# Reading a nanobody interface with Stage III sporulation protein AF

The target is Stage III sporulation protein AF from Pasteurellaceae, possibly a single domain of it.

Target sequence: MMLESKKTDFEFKVGELYFGFGLFINLYLNKIYVLIRRPSDLTPVLEELSQFNVINSNDILNWDKRIENGGLYINIQPMELNDFDWELYHSGDEEVNNVFEEIYKNIKDKYGE

Starting nanobody, numbered sequentially rather than by an antibody scheme: QVQLQESGGGLVQPGGSLRLSCAASGFTFSSTRMAWVRQAPGEGREWVSTISANGGRIYYADSVEGRFTIARDNVKNTLYLLMDSLKSDDTAVYYCAREDYENYLIRSLYWGQGTQVTVSS

Backbone model:
């Protein structure tokens, strides 16, 4: 999904476009997060969706929808990210990080247009 | 309670070196990605470096690559920034930052109080 930043801050610049490749709804906090690669080091991070104008969200119709953590979270993401080991990714595991880059390339090629 | 306490800043001449330290408490440091950010007078904050929880993946801003080294000690819960070949453009308040996790995804950064680094002849 394509997102336009509403503001300029540390990572994002107002009016610039960013690629969102996941939605995470925290029902306990009533917050919607988008998965995006932050410009500084390209790490995938959750940002509040409210920080962006949604330019195009048609690709989310093809994403998997899962209810997690006893119903407290709703995950909407490409199936390629299902069961991805984020804990190992963030720990610095080389193999898992390389797998992510392949997954991201496939997602970007499929939905990034 | 999460606490990040930076130290090791000071006044140094161009070409000099400093080692910054950040003592961390109130969270599982060894499972947390850490970063250094800086803010020069009258400017926005600038990312400097990121290190993965196990130290296996390290990233630098182009402006510091080859001169700065990020390191961590997961036994002492301490983050380091070794700064070599310092330039006047490196003058800033340096902040230790931790990344928060929600559902195993990084959500945001927390920043400490900062330590002043001044590079002046």
């Amino acid at each position: 999904m394509m997102l336009e930043s509403k503001k300029t801050d540390f990572e994002f610049k107002v009016g610039e476009l960013y690629f969102g490749f996941g939605l995470f709804i925290n029902l306990y906090l009533n917050k919607i997060y988008v998965l995006i690669r932050r410009p500084s080091d390209l790490t995938p991070v959750l940002e509040e969706l409210s920080q962006f104008n949604v330019i195009n969200s048609n690709d989310i119709l093809n994403w998997d929808k899962r209810i997690e953590n006893g119903g407290l979270y709703i995950n909407i993401q490409p199936m390629e990210l299902n069961d991805f080991d984020w804990e190992l990714y963030h720990s610095g595991d080389e193999e898992v990080n390389n797998v992510f880059e392949e997954i991201y390339k496939n997602i970007k090629d499929k939905y990034g247009e | 309670q999460v606490q990040l306490q930076e130290s090791g800043g000071g006044l140094v001449q161009p070409g000099g070196s400093l080692r910054l330290s950040c003592a961390a408490s109130g969270f599982t440091f060894s499972s947390t990605r850490m970063a250094w950010v800086r803010q020069a007078p009258g400017e926005g904050r600038e990312w400097v470096s990121t290190i993965s929880a196990n130290g296996g993946r390290i990233y630098y801003a182009d402006s510091v690559e080859g001169r700065f080294t990020i390191a961590r000690d997961n036994v002492k819960n301490t983050l380091y920034l070794l700064m070599d070949s310092l330039k006047s453009d490196d003058t800033a308040v340096y902040y230790c930052a931790r990344e928060d996790y929600e559902n195993y995804l990084i959500r945001s950064l927390y920043w400490g109080q900062g330590t002043q680094v001044t590079v002046s002849s």

All structures and outcomes here are computed predictions, and no binding has been measured.

## The CDR1 and CDR2 loops

The first mutant swaps the binder's Arg33 to Tyr in CDR1, and it is less likely to bind, by the model. Arg33 hydrogen bonds to the target's Thr43 and rests against Thr43 and His90, despite the like charge of target Arg38 nearby. With tyrosine, the model finds no reliable placement for the nanobody, perhaps because a rigid ring cannot reproduce arginine's flexible reach. The starting design remains the baseline, the best design so far, on which each new mutant is built.

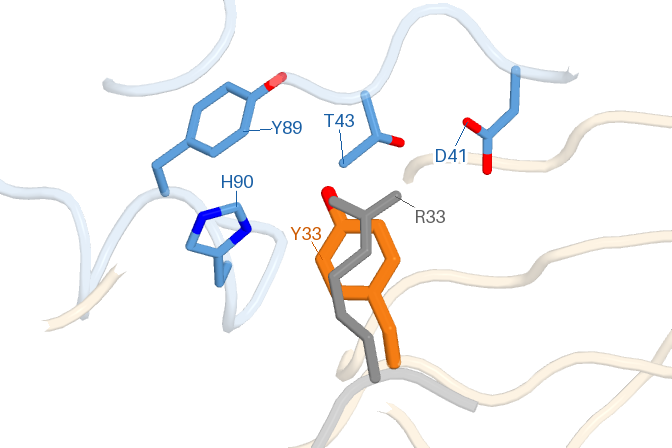
Binder Arg33 to Tyr, with the old side chain in gray, the new one in orange, and target Asp41, Thr43, Tyr89 and His90 in blue. Each close-up shows one of several predicted models, with close polar atoms joined by dashes; some don't hold up in repeat predictions, and the text doesn't count them.

Swapping Asn54 to Gln in CDR2 is strongly disfavored by the calculation. Asn54 lies against the target's Ser91 and Gly92 at the end of a helix, and both its backbone and its side chain hydrogen bond to the Ser91 backbone. The mutant has no convincing bound arrangement. Glutamine keeps the amide but holds it one carbon farther out, so exact geometry probably matters here.

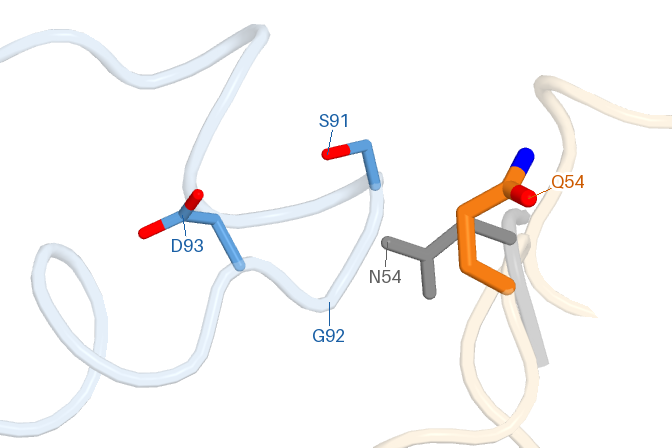
Binder Asn54 to Gln, with target Ser91, Gly92 and Asp93.

## Along CDR3

With Glu99 to Val in CDR3, the modelled interface deteriorates sharply. Glu99 forms a salt bridge with Arg38 on a target strand, and the valine mutant cannot be placed with confidence. A small hydrophobic side chain offers nothing to a positive charge, which makes the lost pairing a likely cause.

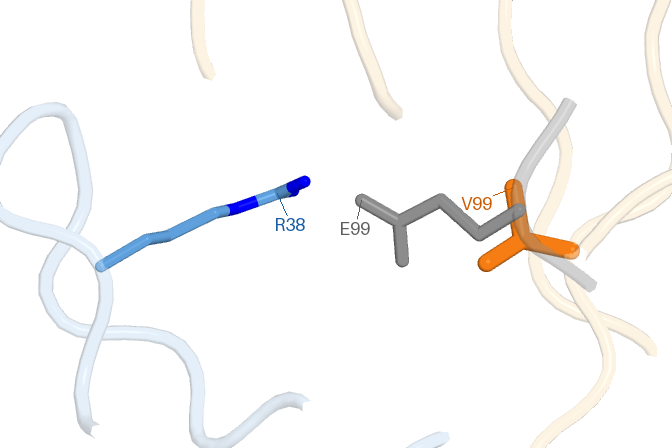
Binder Glu99 to Val, with target Arg38.

At the same position, Glu99 to Tyr is disfavored by the calculation, though less severely. Again no dependable complex emerges. Tyrosine can hydrogen bond but is uncharged, suggesting that polarity alone does not satisfy target Arg38. The baseline keeps Glu99.

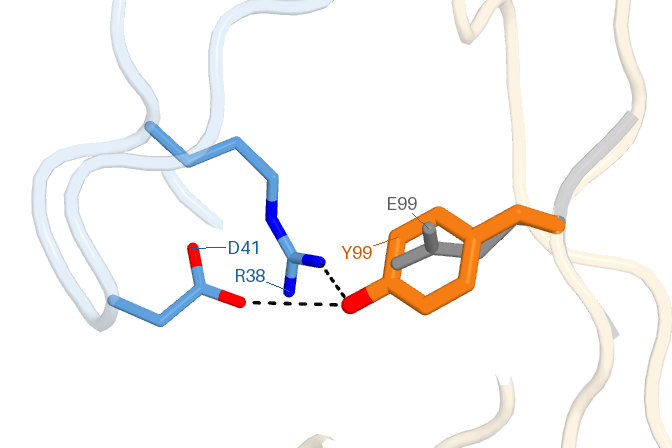
Binder Glu99 to Tyr, with target Arg38 and Asp41.

Farther along CDR3, Tyr104 to Lys makes the nanobody more likely to bind, by the model. Tyrosine leans on the target's helical Trp86, whereas lysine lies against neighboring Glu87, and both keep a backbone hydrogen bond to target His90. A positive side chain may suit this acidic neighbor, although no salt bridge is seen. This mutant becomes the baseline.

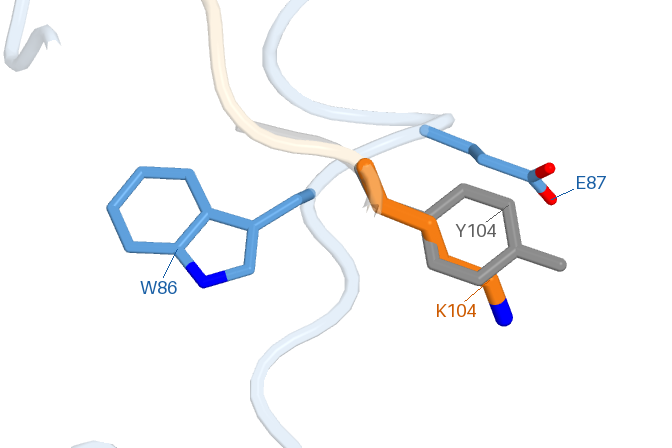
Binder Tyr104 to Lys, with target Trp86 and Glu87.

When the binder's Arg107 is swapped to Ile, the modelled interface improves. Both side chains touch the target's strand residues Tyr33 and Leu46. Isoleucine plausibly covers this largely nonpolar patch without bringing a charge along. Elsewhere, binder Glu102 now meets target Leu46, and binder Glu99 sits near the like charge of target Asp41. Ile107 joins Lys104 in the baseline.

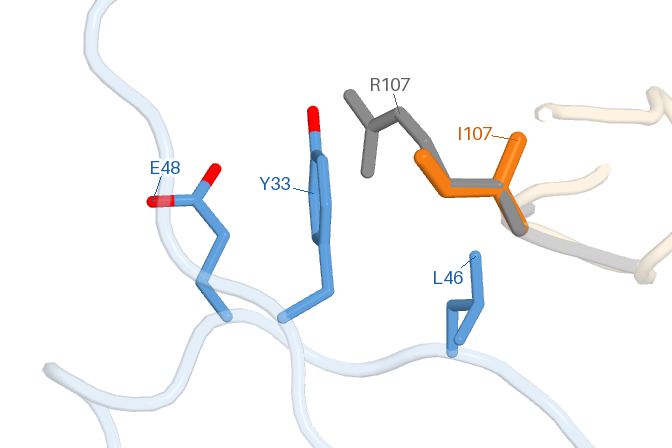
Binder Arg107 to Ile, with target Tyr33, Leu46 and Glu48.

On this background, swapping the binder's Glu99 to Ala is heavily disfavored by the calculation, which yields no trustworthy complex. Alanine would relieve any repulsion from target Asp41, but it also gives up the salt bridge to Arg38. Taken with valine and tyrosine, it suggests that the bridge is worth more than the repulsion costs.

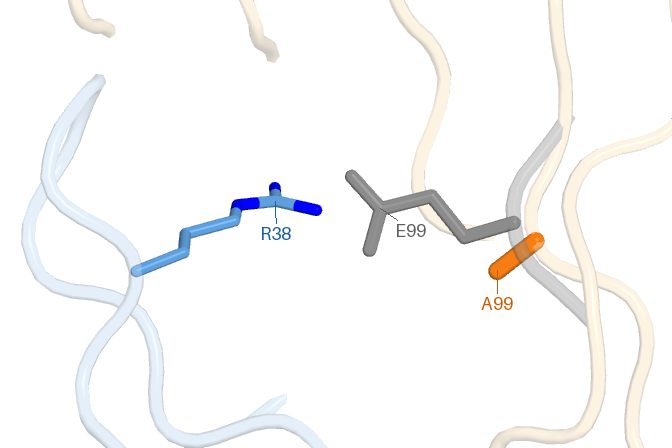
Binder Glu99 to Ala, laid onto the baseline's pose, with target Arg38.

## Around the target's His90 to Asn97

Changing Arg57 to Lys in CDR2 leaves the nanobody about as likely to bind, by the model. Lysine still contacts the target's Gly92 and Asn97 but loses arginine's hydrogen bond to Asn97, while binder Leu109 settles against target Phe10. Either long, positive side chain seems adequate here. With no clear gain, the baseline retains Arg57.

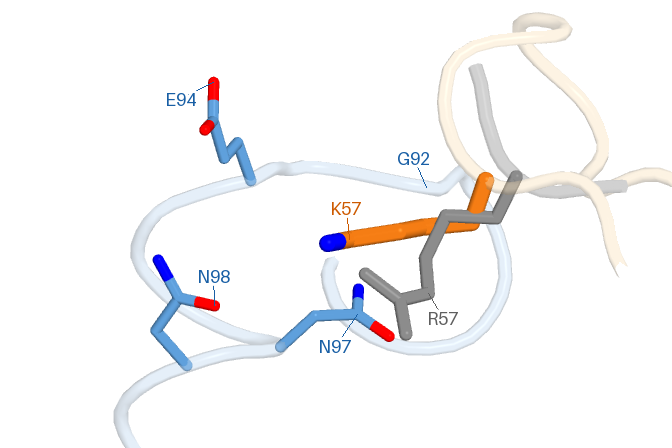
Binder Arg57 to Lys, with target Gly92, Glu94, Asn97 and Asn98.

The CDR1 swap Arg33 to Tyr returns on the current baseline, and the modelled interface deteriorates greatly. By now Arg33 makes a salt bridge to target Asp41 in addition to its contacts with Thr43 and His90. The tyrosine mutant again lacks a reliable placement. Having a salt bridge to lose may explain why the same swap costs more in this background.

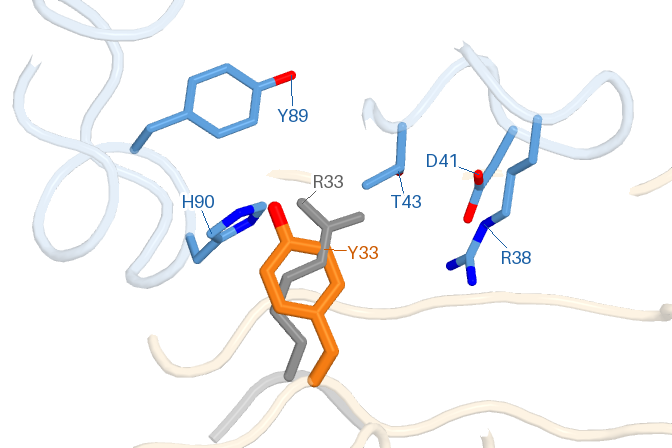
Binder Arg33 to Tyr, with target Arg38, Asp41, Thr43, Tyr89 and His90.

The CDR2 mutant Ala53 to His is far less likely to bind, by the model. Ala53 sits against target Ser91, and its backbone hydrogen bonds to the backbones of His90 and Ser91. With histidine, the bound arrangement becomes uncertain. Backbone pairing requires the chains to come close, probably too close to admit a ring.

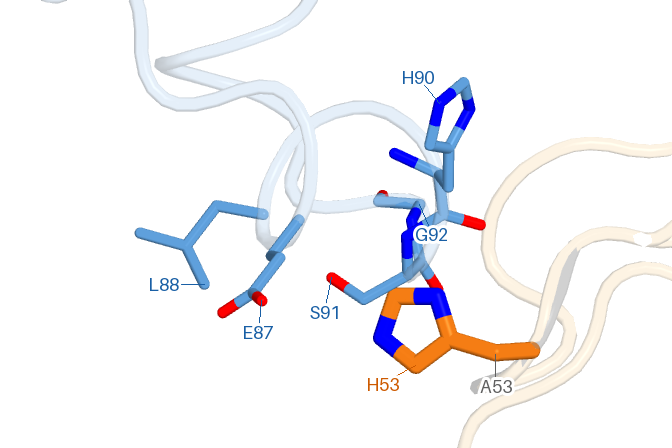
Binder Ala53 to His, laid onto the baseline's pose, with target Glu87, Leu88, His90, Ser91 and Gly92.

## The target's strands and the neighboring helix

In CDR3, Ile107 to Trp is strongly disfavored by the calculation. Isoleucine covers target Tyr33 and Leu46, while the tryptophan mutant has no well-defined docking. Hydrophobicity alone is evidently insufficient. The broad, rigid indole may not fit where compact isoleucine or flexible arginine can, and Ile107 stays.

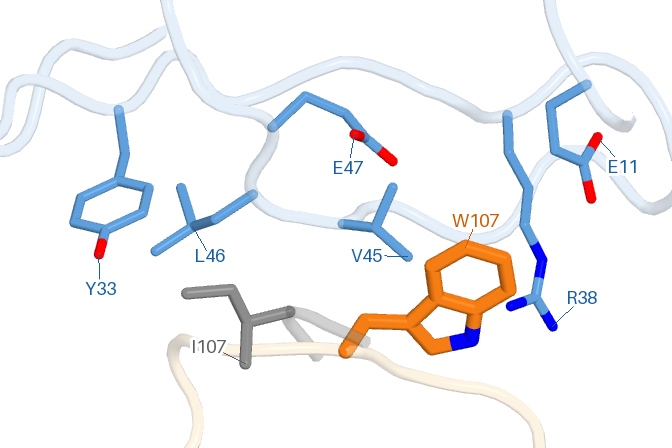
Binder Ile107 to Trp, with target Glu11, Tyr33, Arg38, Val45, Leu46 and Glu47.

After Ser52 to Arg in CDR2, the modelled interface deteriorates severely. Serine's hydroxyl hydrogen bonds to the backbone of target Ser91, and with arginine the model cannot position the nanobody reliably. Arginine also donates hydrogen bonds, but it is likely much too long for this gap.

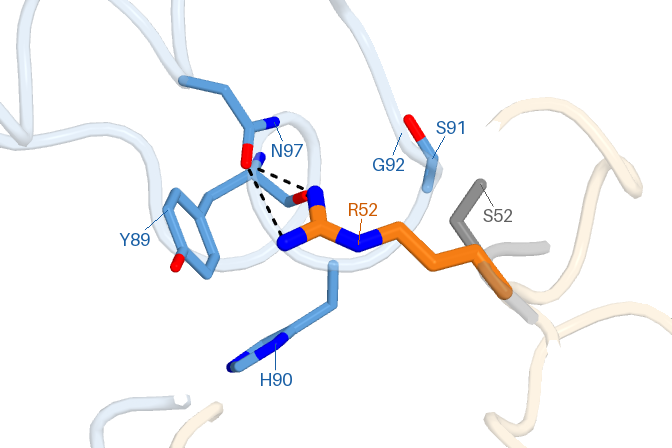
Binder Ser52 to Arg, with target Tyr89, His90, Ser91, Gly92 and Asn97.

Swapping Ile106 to Leu in CDR3 makes the design much less likely to bind, by the model. Ile106 touches both Val45 on a target strand and His90 on the helix, while its backbone pairs with that of target Leu46. Leucine has the same atoms, yet gives no credible complex. Isoleucine branches next to the backbone and favors extended conformations, which may support both the pairing and the fit.

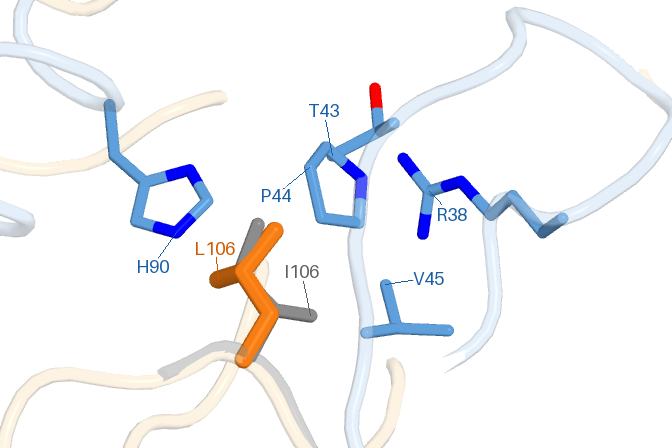
Binder Ile106 to Leu, with target Arg38, Thr43, Pro44, Val45 and His90.

The CDR3 swap Leu109 to Lys is heavily disfavored by the calculation. Leucine only grazes target Phe10. Lysine lies against that ring and gains a salt bridge to target Glu11, but it also approaches the positive Arg38.

Other contacts shift as well. Target Phe24 loses binder Leu105 and meets Glu102 and Asn103 instead, binder Arg33 stops packing against target Thr43, and binder Glu99 is no longer close to target Asp41. Repulsion and disturbed packing may together outweigh the new salt bridge, so the baseline keeps Leu109.

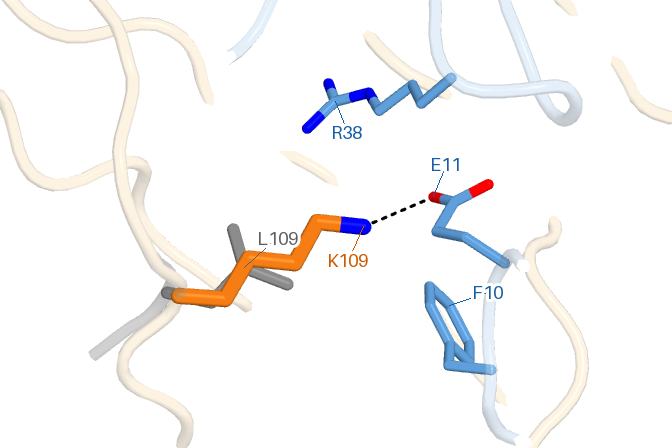
Binder Leu109 to Lys, with target Phe10, Glu11 and Arg38.

Back in CDR2, Asn54 to His leaves the nanobody far less likely to bind, by the model. No dependable arrangement replaces asparagine's snug fit against target Ser91 and Gly92. Histidine, like glutamine, is polar but larger, reinforcing the inference that the Ser91 backbone needs a hydrogen bond donor of a particular reach.

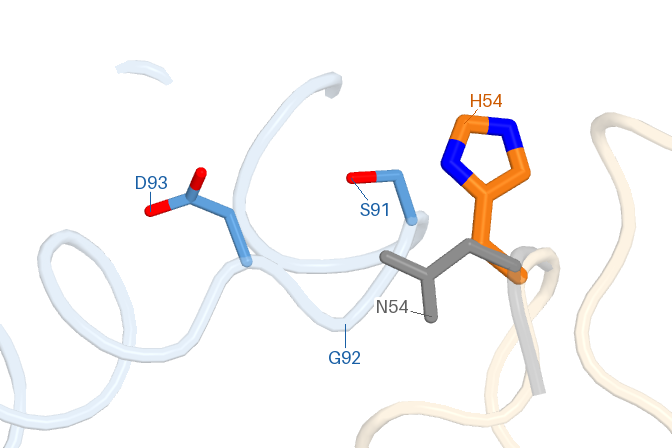
Binder Asn54 to His, with target Ser91, Gly92 and Asp93.

With the binder's Ile106 swapped to Asn, the modelled interface deteriorates drastically. The nanobody's placement becomes uncertain, and a polar amide is presumably a poor substitute for hydrocarbon between target Val45 and His90. Alongside leucine, this suggests that both shape and nonpolar character count.

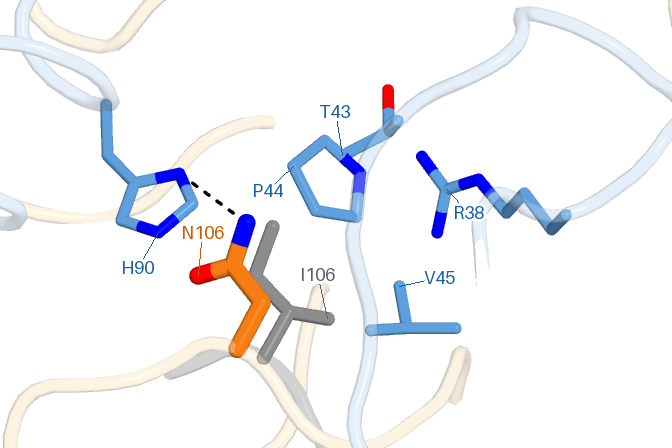
Binder Ile106 to Asn, with target Arg38, Thr43, Pro44, Val45 and His90.

Next door in CDR3, Leu105 to Ile is strongly disfavored by the calculation. Leucine reaches into a hydrophobic cluster formed by the target's Phe24, Leu35, Leu46 and Trp86. Isoleucine loses Leu35 but keeps the others, and binder Glu102 picks up target Tyr33. Branching nearer the backbone probably leaves part of the pocket unfilled. Leucine is thus preferred at 105 and isoleucine at 106, and both remain.

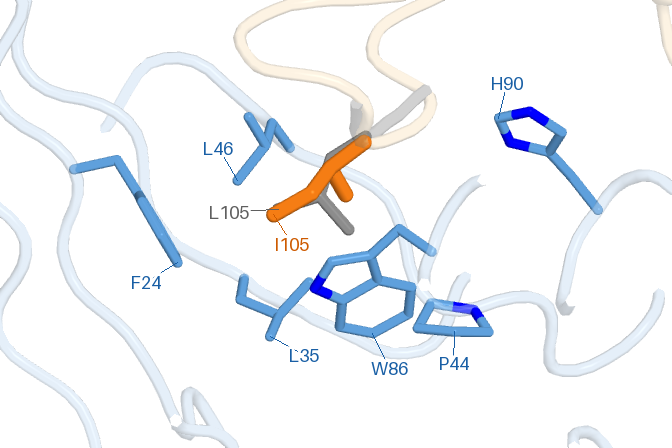
Binder Leu105 to Ile, with target Phe24, Leu35, Pro44, Leu46, Trp86 and His90.

## Side chains of CDR2 and CDR1

The CDR2 mutant Ala53 to Gln is much less likely to bind, by the model. Alanine allows backbone pairing with target His90 and Ser91, whereas glutamine gives no reliable complex. Since a flexible side chain fares as poorly as histidine's ring, size is the likely constraint.

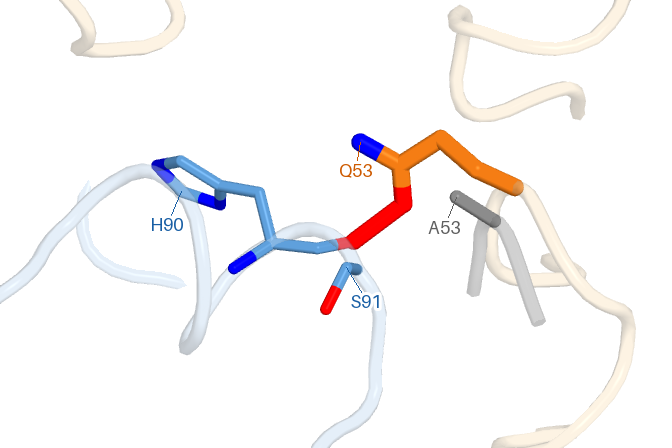
Binder Ala53 to Gln, with target His90 and Ser91.

With Thr32 to Tyr in CDR1, the modelled interface improves greatly. Neither residue makes a consistent contact with the target, so the contacts do not explain the gain. Tyrosine might steady the loop that presents the binder's Arg33, but that is conjecture. This mutant becomes the baseline.

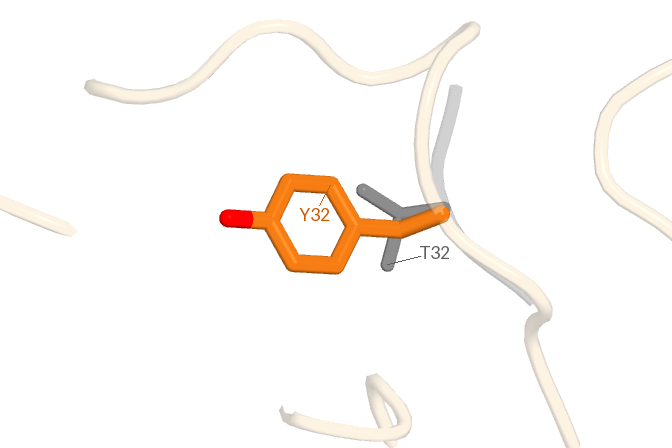
Binder Thr32 to Tyr, with no target residue close enough to be drawn.

## The whole interface

The best design of the series carries Thr32 to Tyr, Tyr104 to Lys and Arg107 to Ile. By the model, it is far more likely to bind than the starting nanobody, and its interface is predicted with confidence.

Final sequence: QVQLQESGGGLVQPGGSLRLSCAASGFTFSSYRMAWVRQAPGEGREWVSTISANGGRIYYADSVEGRFTIARDNVKNTLYLLMDSLKSDDTAVYYCAREDYENKLIISLYWGQGTQVTVSS

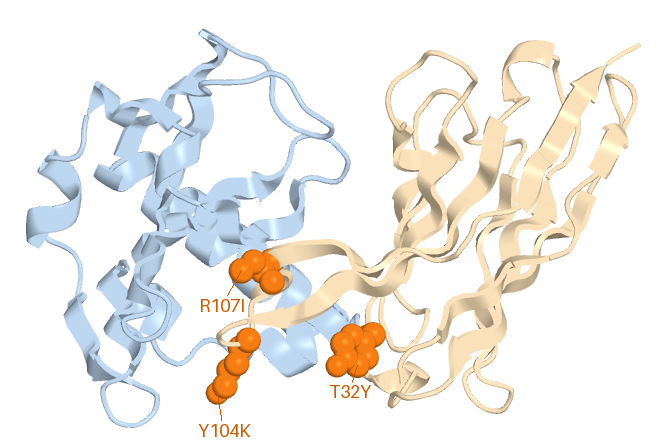
The final complex, with the target in pale blue, the binder in pale orange, and the side chains that differ from the start as orange spheres.

The predictions favor a precisely shaped hydrophobic stretch in CDR3: Leu105 reaching target Leu35, Ile106 between target Val45 and His90, and a compact Ile107 on target Tyr33 and Leu46. They also favor complementary charges, with binder Glu99 facing target Arg38 and binder Arg33 facing target Asp41. In CDR2, they favor the short side chains of Ser52, Ala53 and Asn54, which appear to let the loop hydrogen bond to the target's backbone at His90 and Ser91.

Binder position 57 accepts arginine or lysine. Lysine is preferred to tyrosine at 104, although only its backbone hydrogen bond persists in the final complex, and tyrosine is preferred at 32 without any steady target contact. Framework residues Val37, Arg45 and Trp47 gather around target Phe10, but no mutant tests them.

The predictions argue against enlarging binder residues 52 to 54, removing the charge at 33 or 99, changing the branching at 105 or 106, or making 106 polar. They also disfavor a bulky ring at 107 and a positive charge at 109, close to the target's Arg38.